# Editing a minibinder against a Paenibacillus rigui protein

Target, a copper amine oxidase-like N-terminal domain-containing protein: MIGKVVDGVVDVTVNGNKLNSQAITIDGTSYLPVRDIGNVLGLKVDYDTATGVIVNTPSTDKQDKIKELGEKSREIFEERKKINDTIILPYEIDNGKPKDDDYYGAKKKIDEMTTELNDIYNKLQEISKQK

Starting binder: SVLNIVKMYKQDVEHMAKNKDLTVEAYKDAQRIVKKLKKFIKESKEAKEALKHLRTMYDILKEAYGDEVEDVEFDIDD

The site is mostly helical. Binder helices 1 and 2 meet around the target's F77, near its basic R80 and K81. Target L89, E92 and I93 lie toward one end of the site, and Y121 toward the other. All structures and outcomes here come from a structural model, so they are plausible predictions that no experiment has checked.

## H15N

H15N is predicted to boost binding greatly. The histidine in helix 1 rests against target Y121; asparagine preserves that contact and adds a hydrogen bond to target N118. Its small amide probably suits this polar neighbor better than the ring does. This candidate becomes the running best.

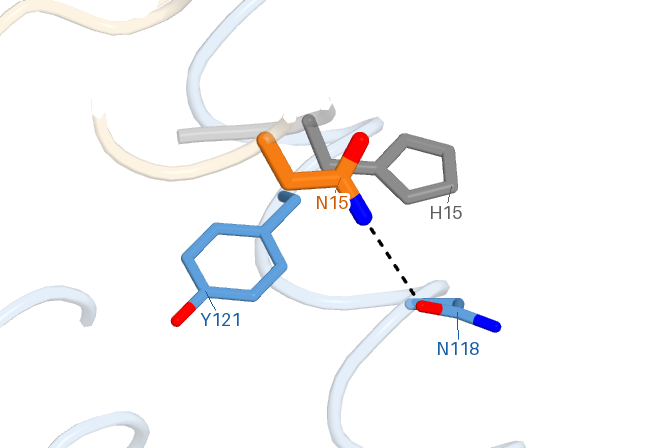
H15N beside target N118 and Y121, with the old side chain gray, the new one orange and target residues blue. Dashes in these pictures mark polar contacts in a single prediction; the text follows the consensus of the predictions, so the two can differ.

## M8R and K36R

Together, M8R and K36R are inferior by the score. In helix 2, R36 turns a glancing contact into a salt bridge with target D85. In helix 1, R8 gains a hydrogen bond to target N84 but puts positive charge where methionine lay against target R80. Binder N15 also loses its hydrogen bond. Repulsion may outweigh the gains, though neither edit is tested alone.

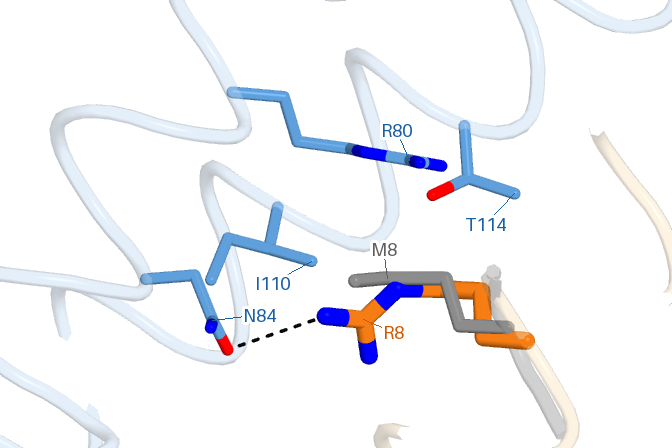
M8R with target R80, N84, I110 and T114.

## K18S and D21E

The predicted effect of K18S with D21E is strongly positive. Serine gives up the loop lysine's contact with target Q125. In helix 2, D21 only grazes the target, whereas the longer glutamate forms a salt bridge with target R74. The pose shifts: binder L22 and E25 settle against target F77, and binder D12 hydrogen-bonds to target Y121. The credit cannot be divided, and both edits join the running best.

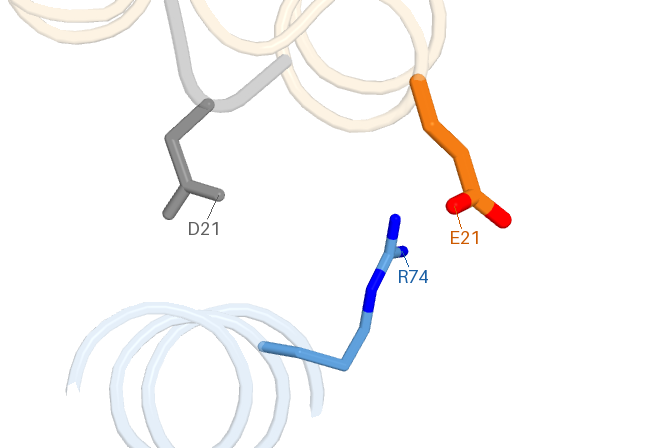
D21E and target R74, with the old binder laid onto the new pose.

## D12E

D12E is far inferior by the score. Glutamate at this helix 1 position still pairs with target R80 and touches target Y121, but the hydrogen bond to that tyrosine disappears. Aspartate seems to have the length that serves both partners.

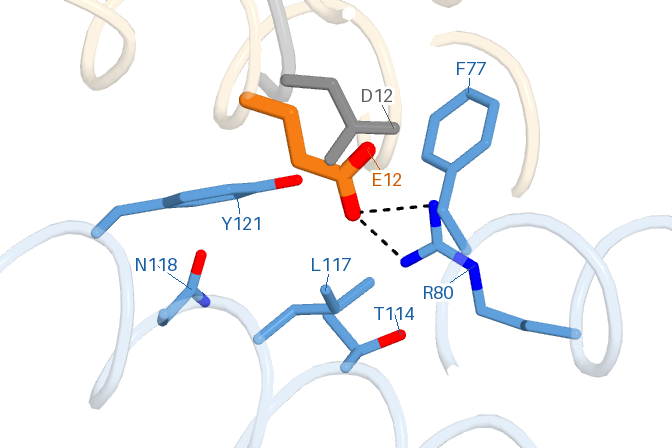
D12E among target F77, R80, T114, L117, N118 and Y121.

## E21M and A64G

Combining E21M with A64G is predicted to diminish binding sharply. Methionine trades the salt bridge with target R74 for contacts with target G70, Y121 and L124, and the shifted pose takes binder L22 and E25 off target F77. Binder position 64 has no stable target contact either way, although glycine could weaken helix 3.

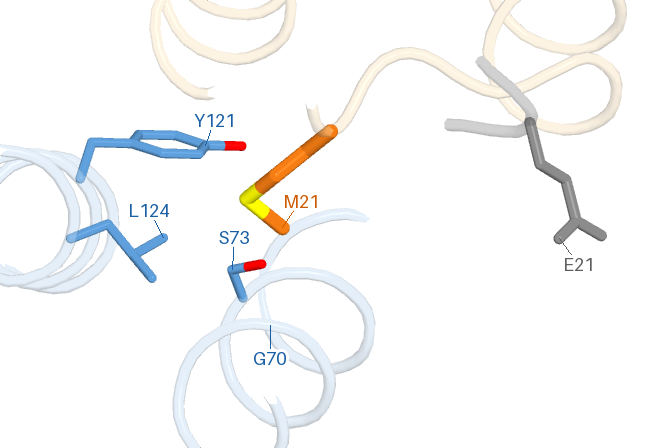
E21M with target G70, S73, Y121 and L124, the old binder laid onto the new pose.

## D29R

D29R has a large negative predicted effect. The helix 2 aspartate forms a salt bridge with target K81. Arginine instead reaches target S73 and F77 and brings its charge near target R74. A new hydrogen bond to the serine apparently cannot repay the exchange of attraction for repulsion.

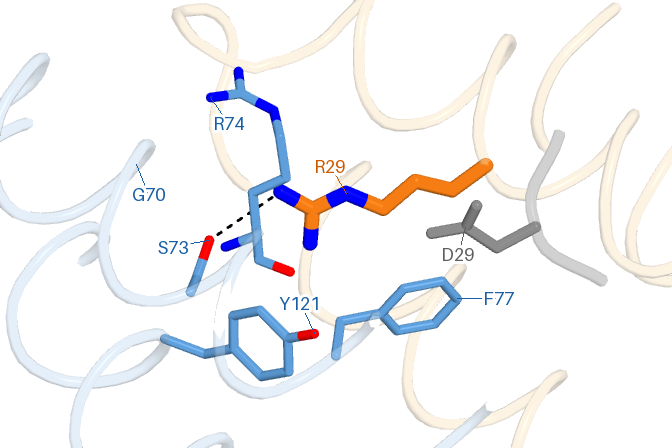
D29R with target G70, S73, R74, F77 and Y121, the old binder laid onto the new pose.

## D12A and E25T

With D12A and E25T, the candidate is far inferior by the score, and the model cannot place it reliably. The edits remove the acids that pair with target R80 and R74, respectively, along with the group that hydrogen-bonds to target Y121. Either edit could be responsible.

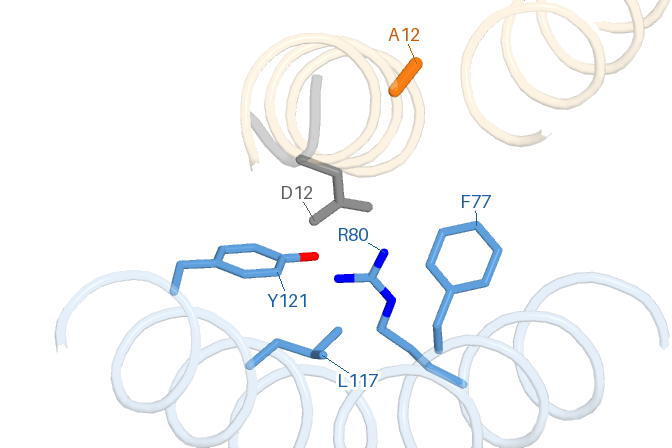
D12A with target F77, R80, L117 and Y121, the variant laid onto the earlier pose.

## V24E and V34I

V24E plus V34I is predicted to diminish binding. Neither helix 2 position holds a target contact before or after, yet the pose moves, breaking binder D12's hydrogen bond to target Y121 and binder E21's salt bridge to target R74. Direct contacts do not explain the movement.

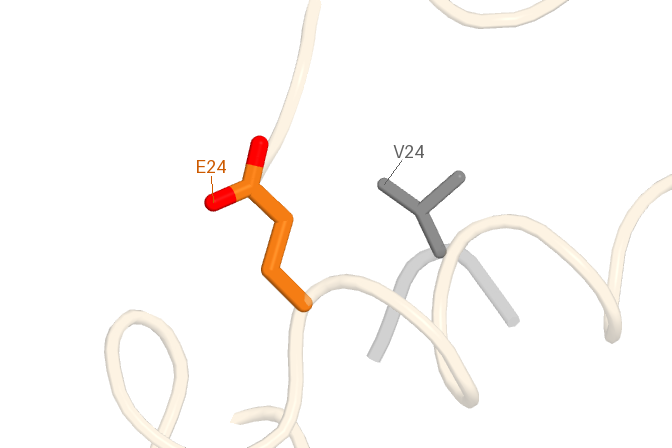
V24E, with the old binder laid onto the new pose and no target residue close enough to draw.

## D12Y and D29E

The predicted effect of D12Y and D29E is strongly negative, and no dependable pose emerges. Tyrosine puts a bulky, neutral ring where aspartate links target R80 and Y121, while glutamate lengthens the partner of target K81. The tyrosine is the likelier cause, but this pairing cannot establish that.

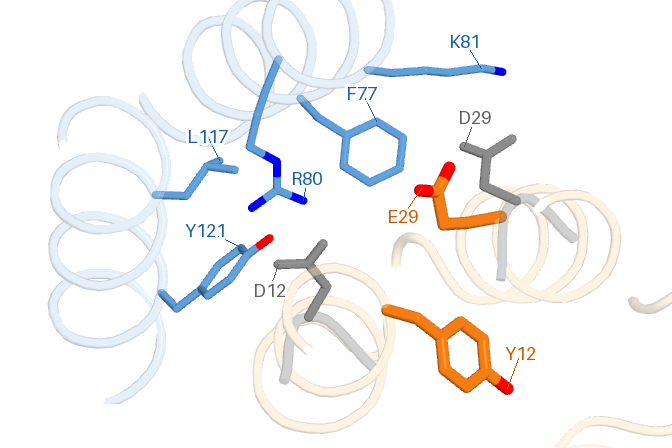
D12Y and D29E with target F77, R80, K81, L117 and Y121, the variant laid onto the earlier pose.

## A26Q

By the score, A26Q is far inferior. The helix 2 alanine sits against target F77, while glutamine finds no lasting partner. The binder shifts, losing L22's contact with that ring and E21's salt bridge. A long polar side chain probably fits poorly in this close, nonpolar spot.

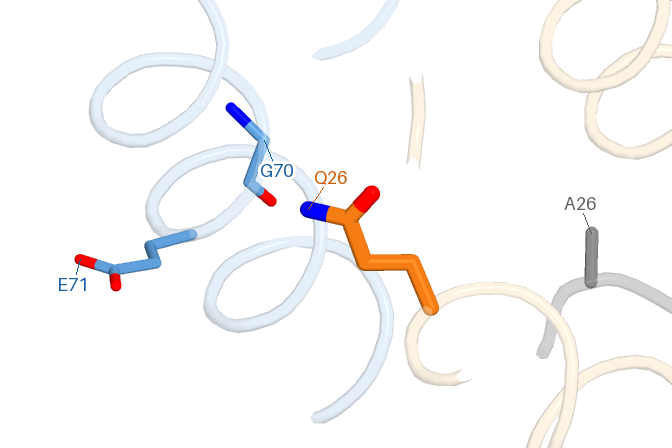
A26Q with target G70 and E71, the old binder laid onto the new pose.

## A26I and F40Y

A26I with F40Y is predicted to diminish binding substantially. Isoleucine still touches target F77, and tyrosine, farther along helix 2, still touches target I93. However, binder E25 leaves the target's F77 ring and binder E21 loses its salt bridge. Extra bulk at 26 may displace these neighbors, though the new hydroxyl at 40 could also contribute.

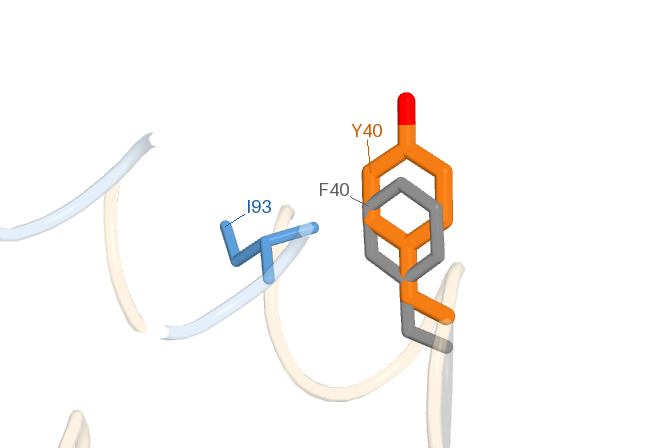
F40Y beside target I93.

## E21Y and L22P

Introducing E21Y and L22P has a large negative predicted effect. Tyrosine abandons target R74 for target G70 and a hydrogen bond to the backbone of target E71. Proline loses leucine's contacts with target R74 and F77, and may distort the start of helix 2. In the altered pose, binder E25 and A26 also leave the phenylalanine.

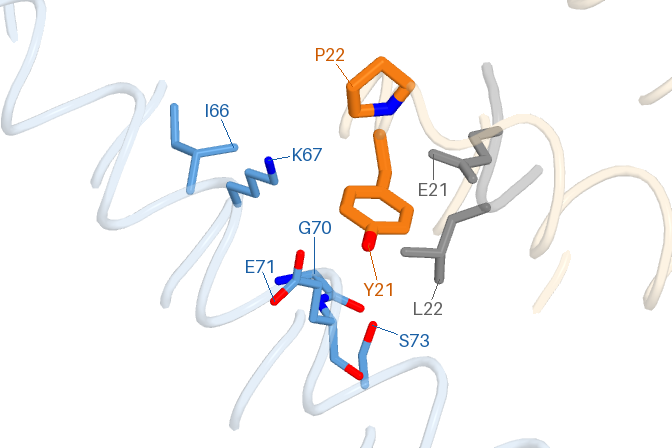
E21Y and L22P with target I66, K67, G70, E71 and S73, the old binder laid onto the new pose.

## M16N and L22A

The M16N and L22A candidate is far inferior by the score. Asparagine keeps the loop's contact with target Y121, but alanine no longer reaches target R74 or F77, and binder D12 loses its hydrogen bond. Reduced nonpolar packing is a plausible cause, and both edits may share in it.

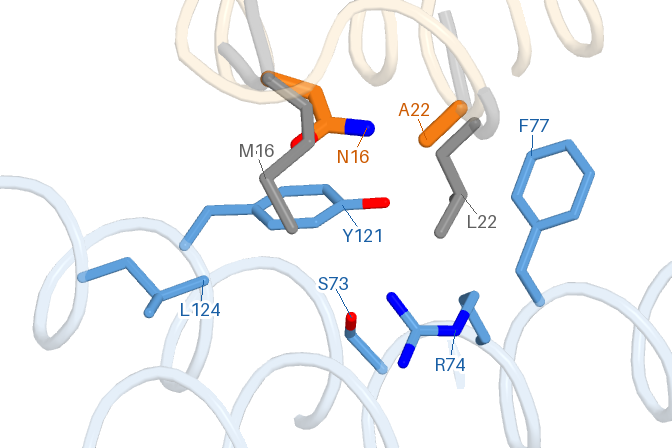
M16N and L22A with target S73, R74, F77, Y121 and L124.

## Y9V

Y9V is predicted to diminish binding severely. The helix 1 tyrosine lies against target F77; with valine, the binder's placement becomes uncertain. A short, branched side chain probably cannot replace the ring's broad surface.

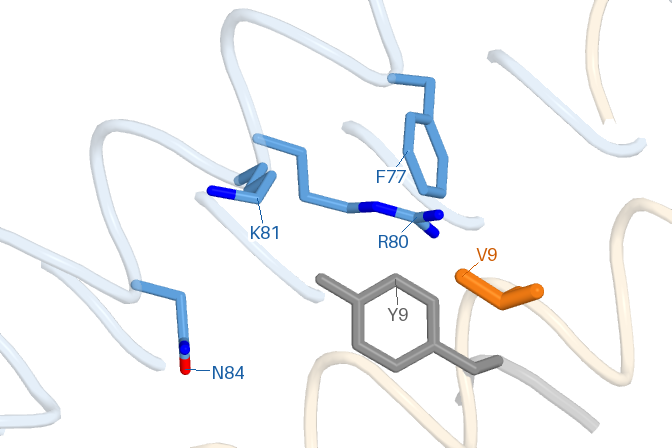
Y9V with target F77, R80, K81 and N84.

## Y9I

For Y9I, the predicted effect is strongly negative, again without a trustworthy pose. Isoleucine is larger than valine and fares badly too, suggesting that the contact with target F77 depends on tyrosine's reach or aromatic shape as well as its hydrophobicity.

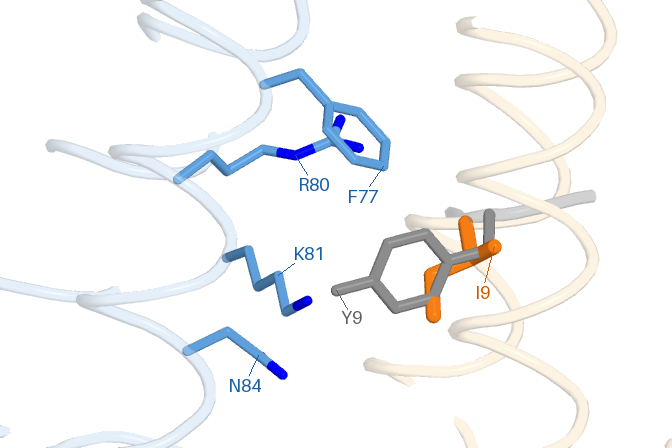
Y9I with target F77, R80, K81 and N84, the variant laid onto the earlier pose.

## L22E and A26F

Pairing L22E with A26F is far inferior by the score. Phenylalanine maintains position 26's contact with target F77, but glutamate loses leucine's hold on target R74 and F77, and binder E21's salt bridge breaks. Being near an arginine does not secure a partner for the new acid, and the added ring may crowd the area.

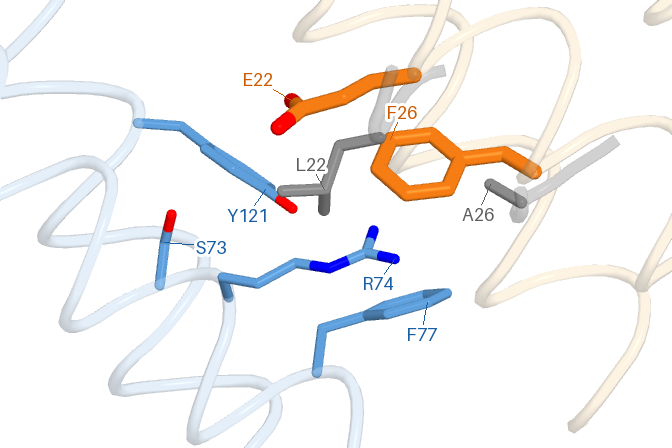
L22E and A26F with target S73, R74, F77 and Y121.

## V2L and I5T

V2L and I5T together are predicted to boost binding. Early in helix 1, leucine retains valine's contact with target E92. Threonine exchanges isoleucine's packing against target N84 and I88 for a hydrogen bond to the asparagine, and binder D12 regains contact with target F77. A hydroxyl suits the neighboring amide, though its contribution is not isolated. Both edits enter the running best.

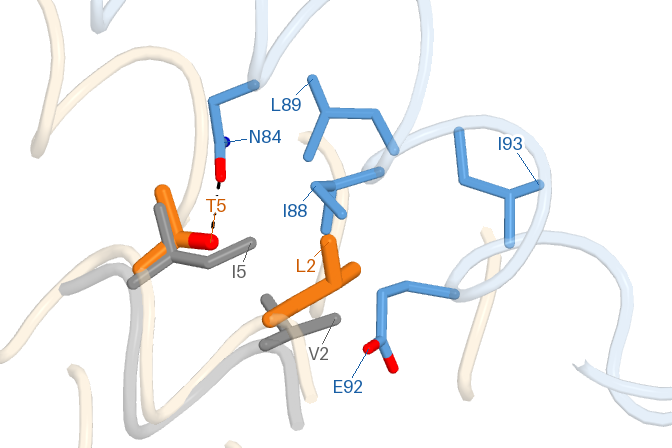
I5T and V2L with target N84, I88, L89, E92 and I93.

## D59K and E73D

The predicted effect of D59K with E73D is essentially neutral. These binder positions, in helix 3 and a loop, have no persistent target contacts in either form, which may explain why even a charge reversal is tolerated. The running best stands.

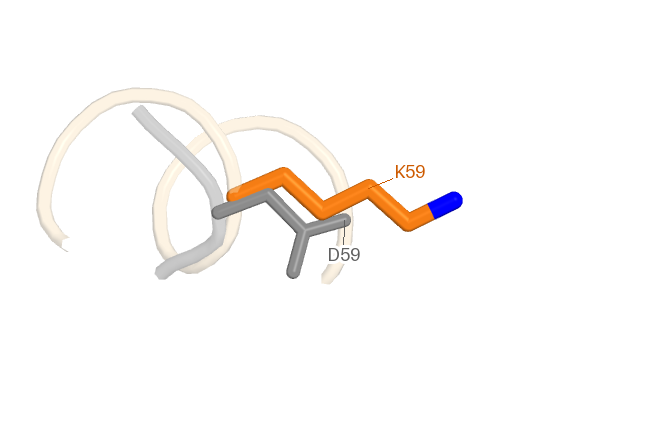
D59K, with no target residue close enough to draw.

## E21M

On its own, E21M is predicted to diminish binding greatly, leaving the pose unresolved. In the current running best, the glutamate only brushes target R74, so that contact hardly explains so large a loss. Its charge may help orient the binder, or methionine may favor a competing placement.

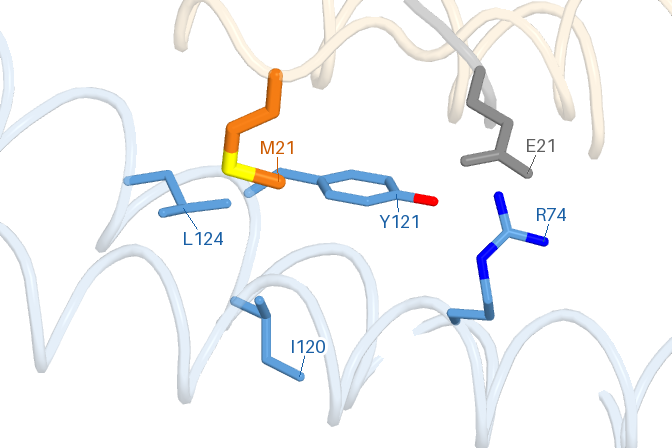
E21M with target R74, I120, Y121 and L124, the variant laid onto the earlier pose.

## What the target wants

The overall best carries V2L, I5T, H15N, K18S and D21E. It is far superior to the start by the score, and its interface is modelled with confidence.

Final binder: SLLNTVKMYKQDVENMASNKELTVEAYKDAQRIVKKLKKFIKESKEAKEALKHLRTMYDILKEAYGDEVEDVEFDIDD

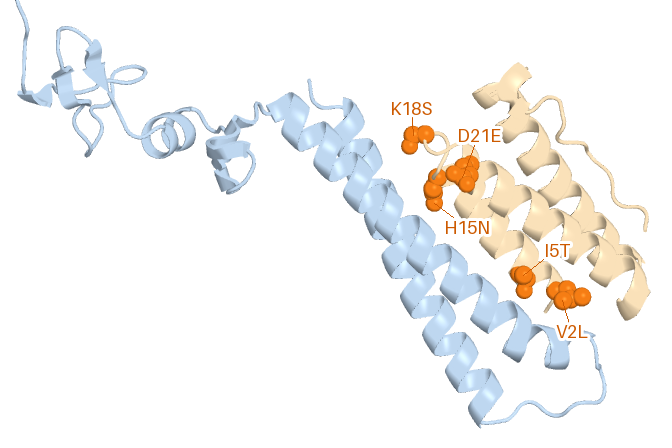
The final complex, with the target pale blue, the binder pale orange and side chains that differ from the start as orange spheres.

The predictions favor surrounding target F77 with the binder's aromatic Y9, nonpolar L22 and small A26. Around that center they favor acids facing the target's bases: binder D12 at R80, binder E25 at R74 and binder D29 at K81. Position 12 prefers the short aspartate, which also hydrogen-bonds to target Y121, and position 21 prefers glutamate even when its direct contact is faint.

Toward the edges, small polar side chains suit binder position 15, beside target Y121, and apparently position 5, beside target N84. Binder M16 also rests on target Y121, while binder I33 and K36 cover target L89 and binder F40 covers target I93, although their individual importance is unresolved.

The predictions argue against positive charge at binder 8 or 29, aliphatic replacements at 9, added bulk at 26 and loss of the leucine at 22, with the caution that several of these appear only in paired edits. New contacts seem worthwhile chiefly when they leave the packing around target F77 and the neighboring charge pairs intact.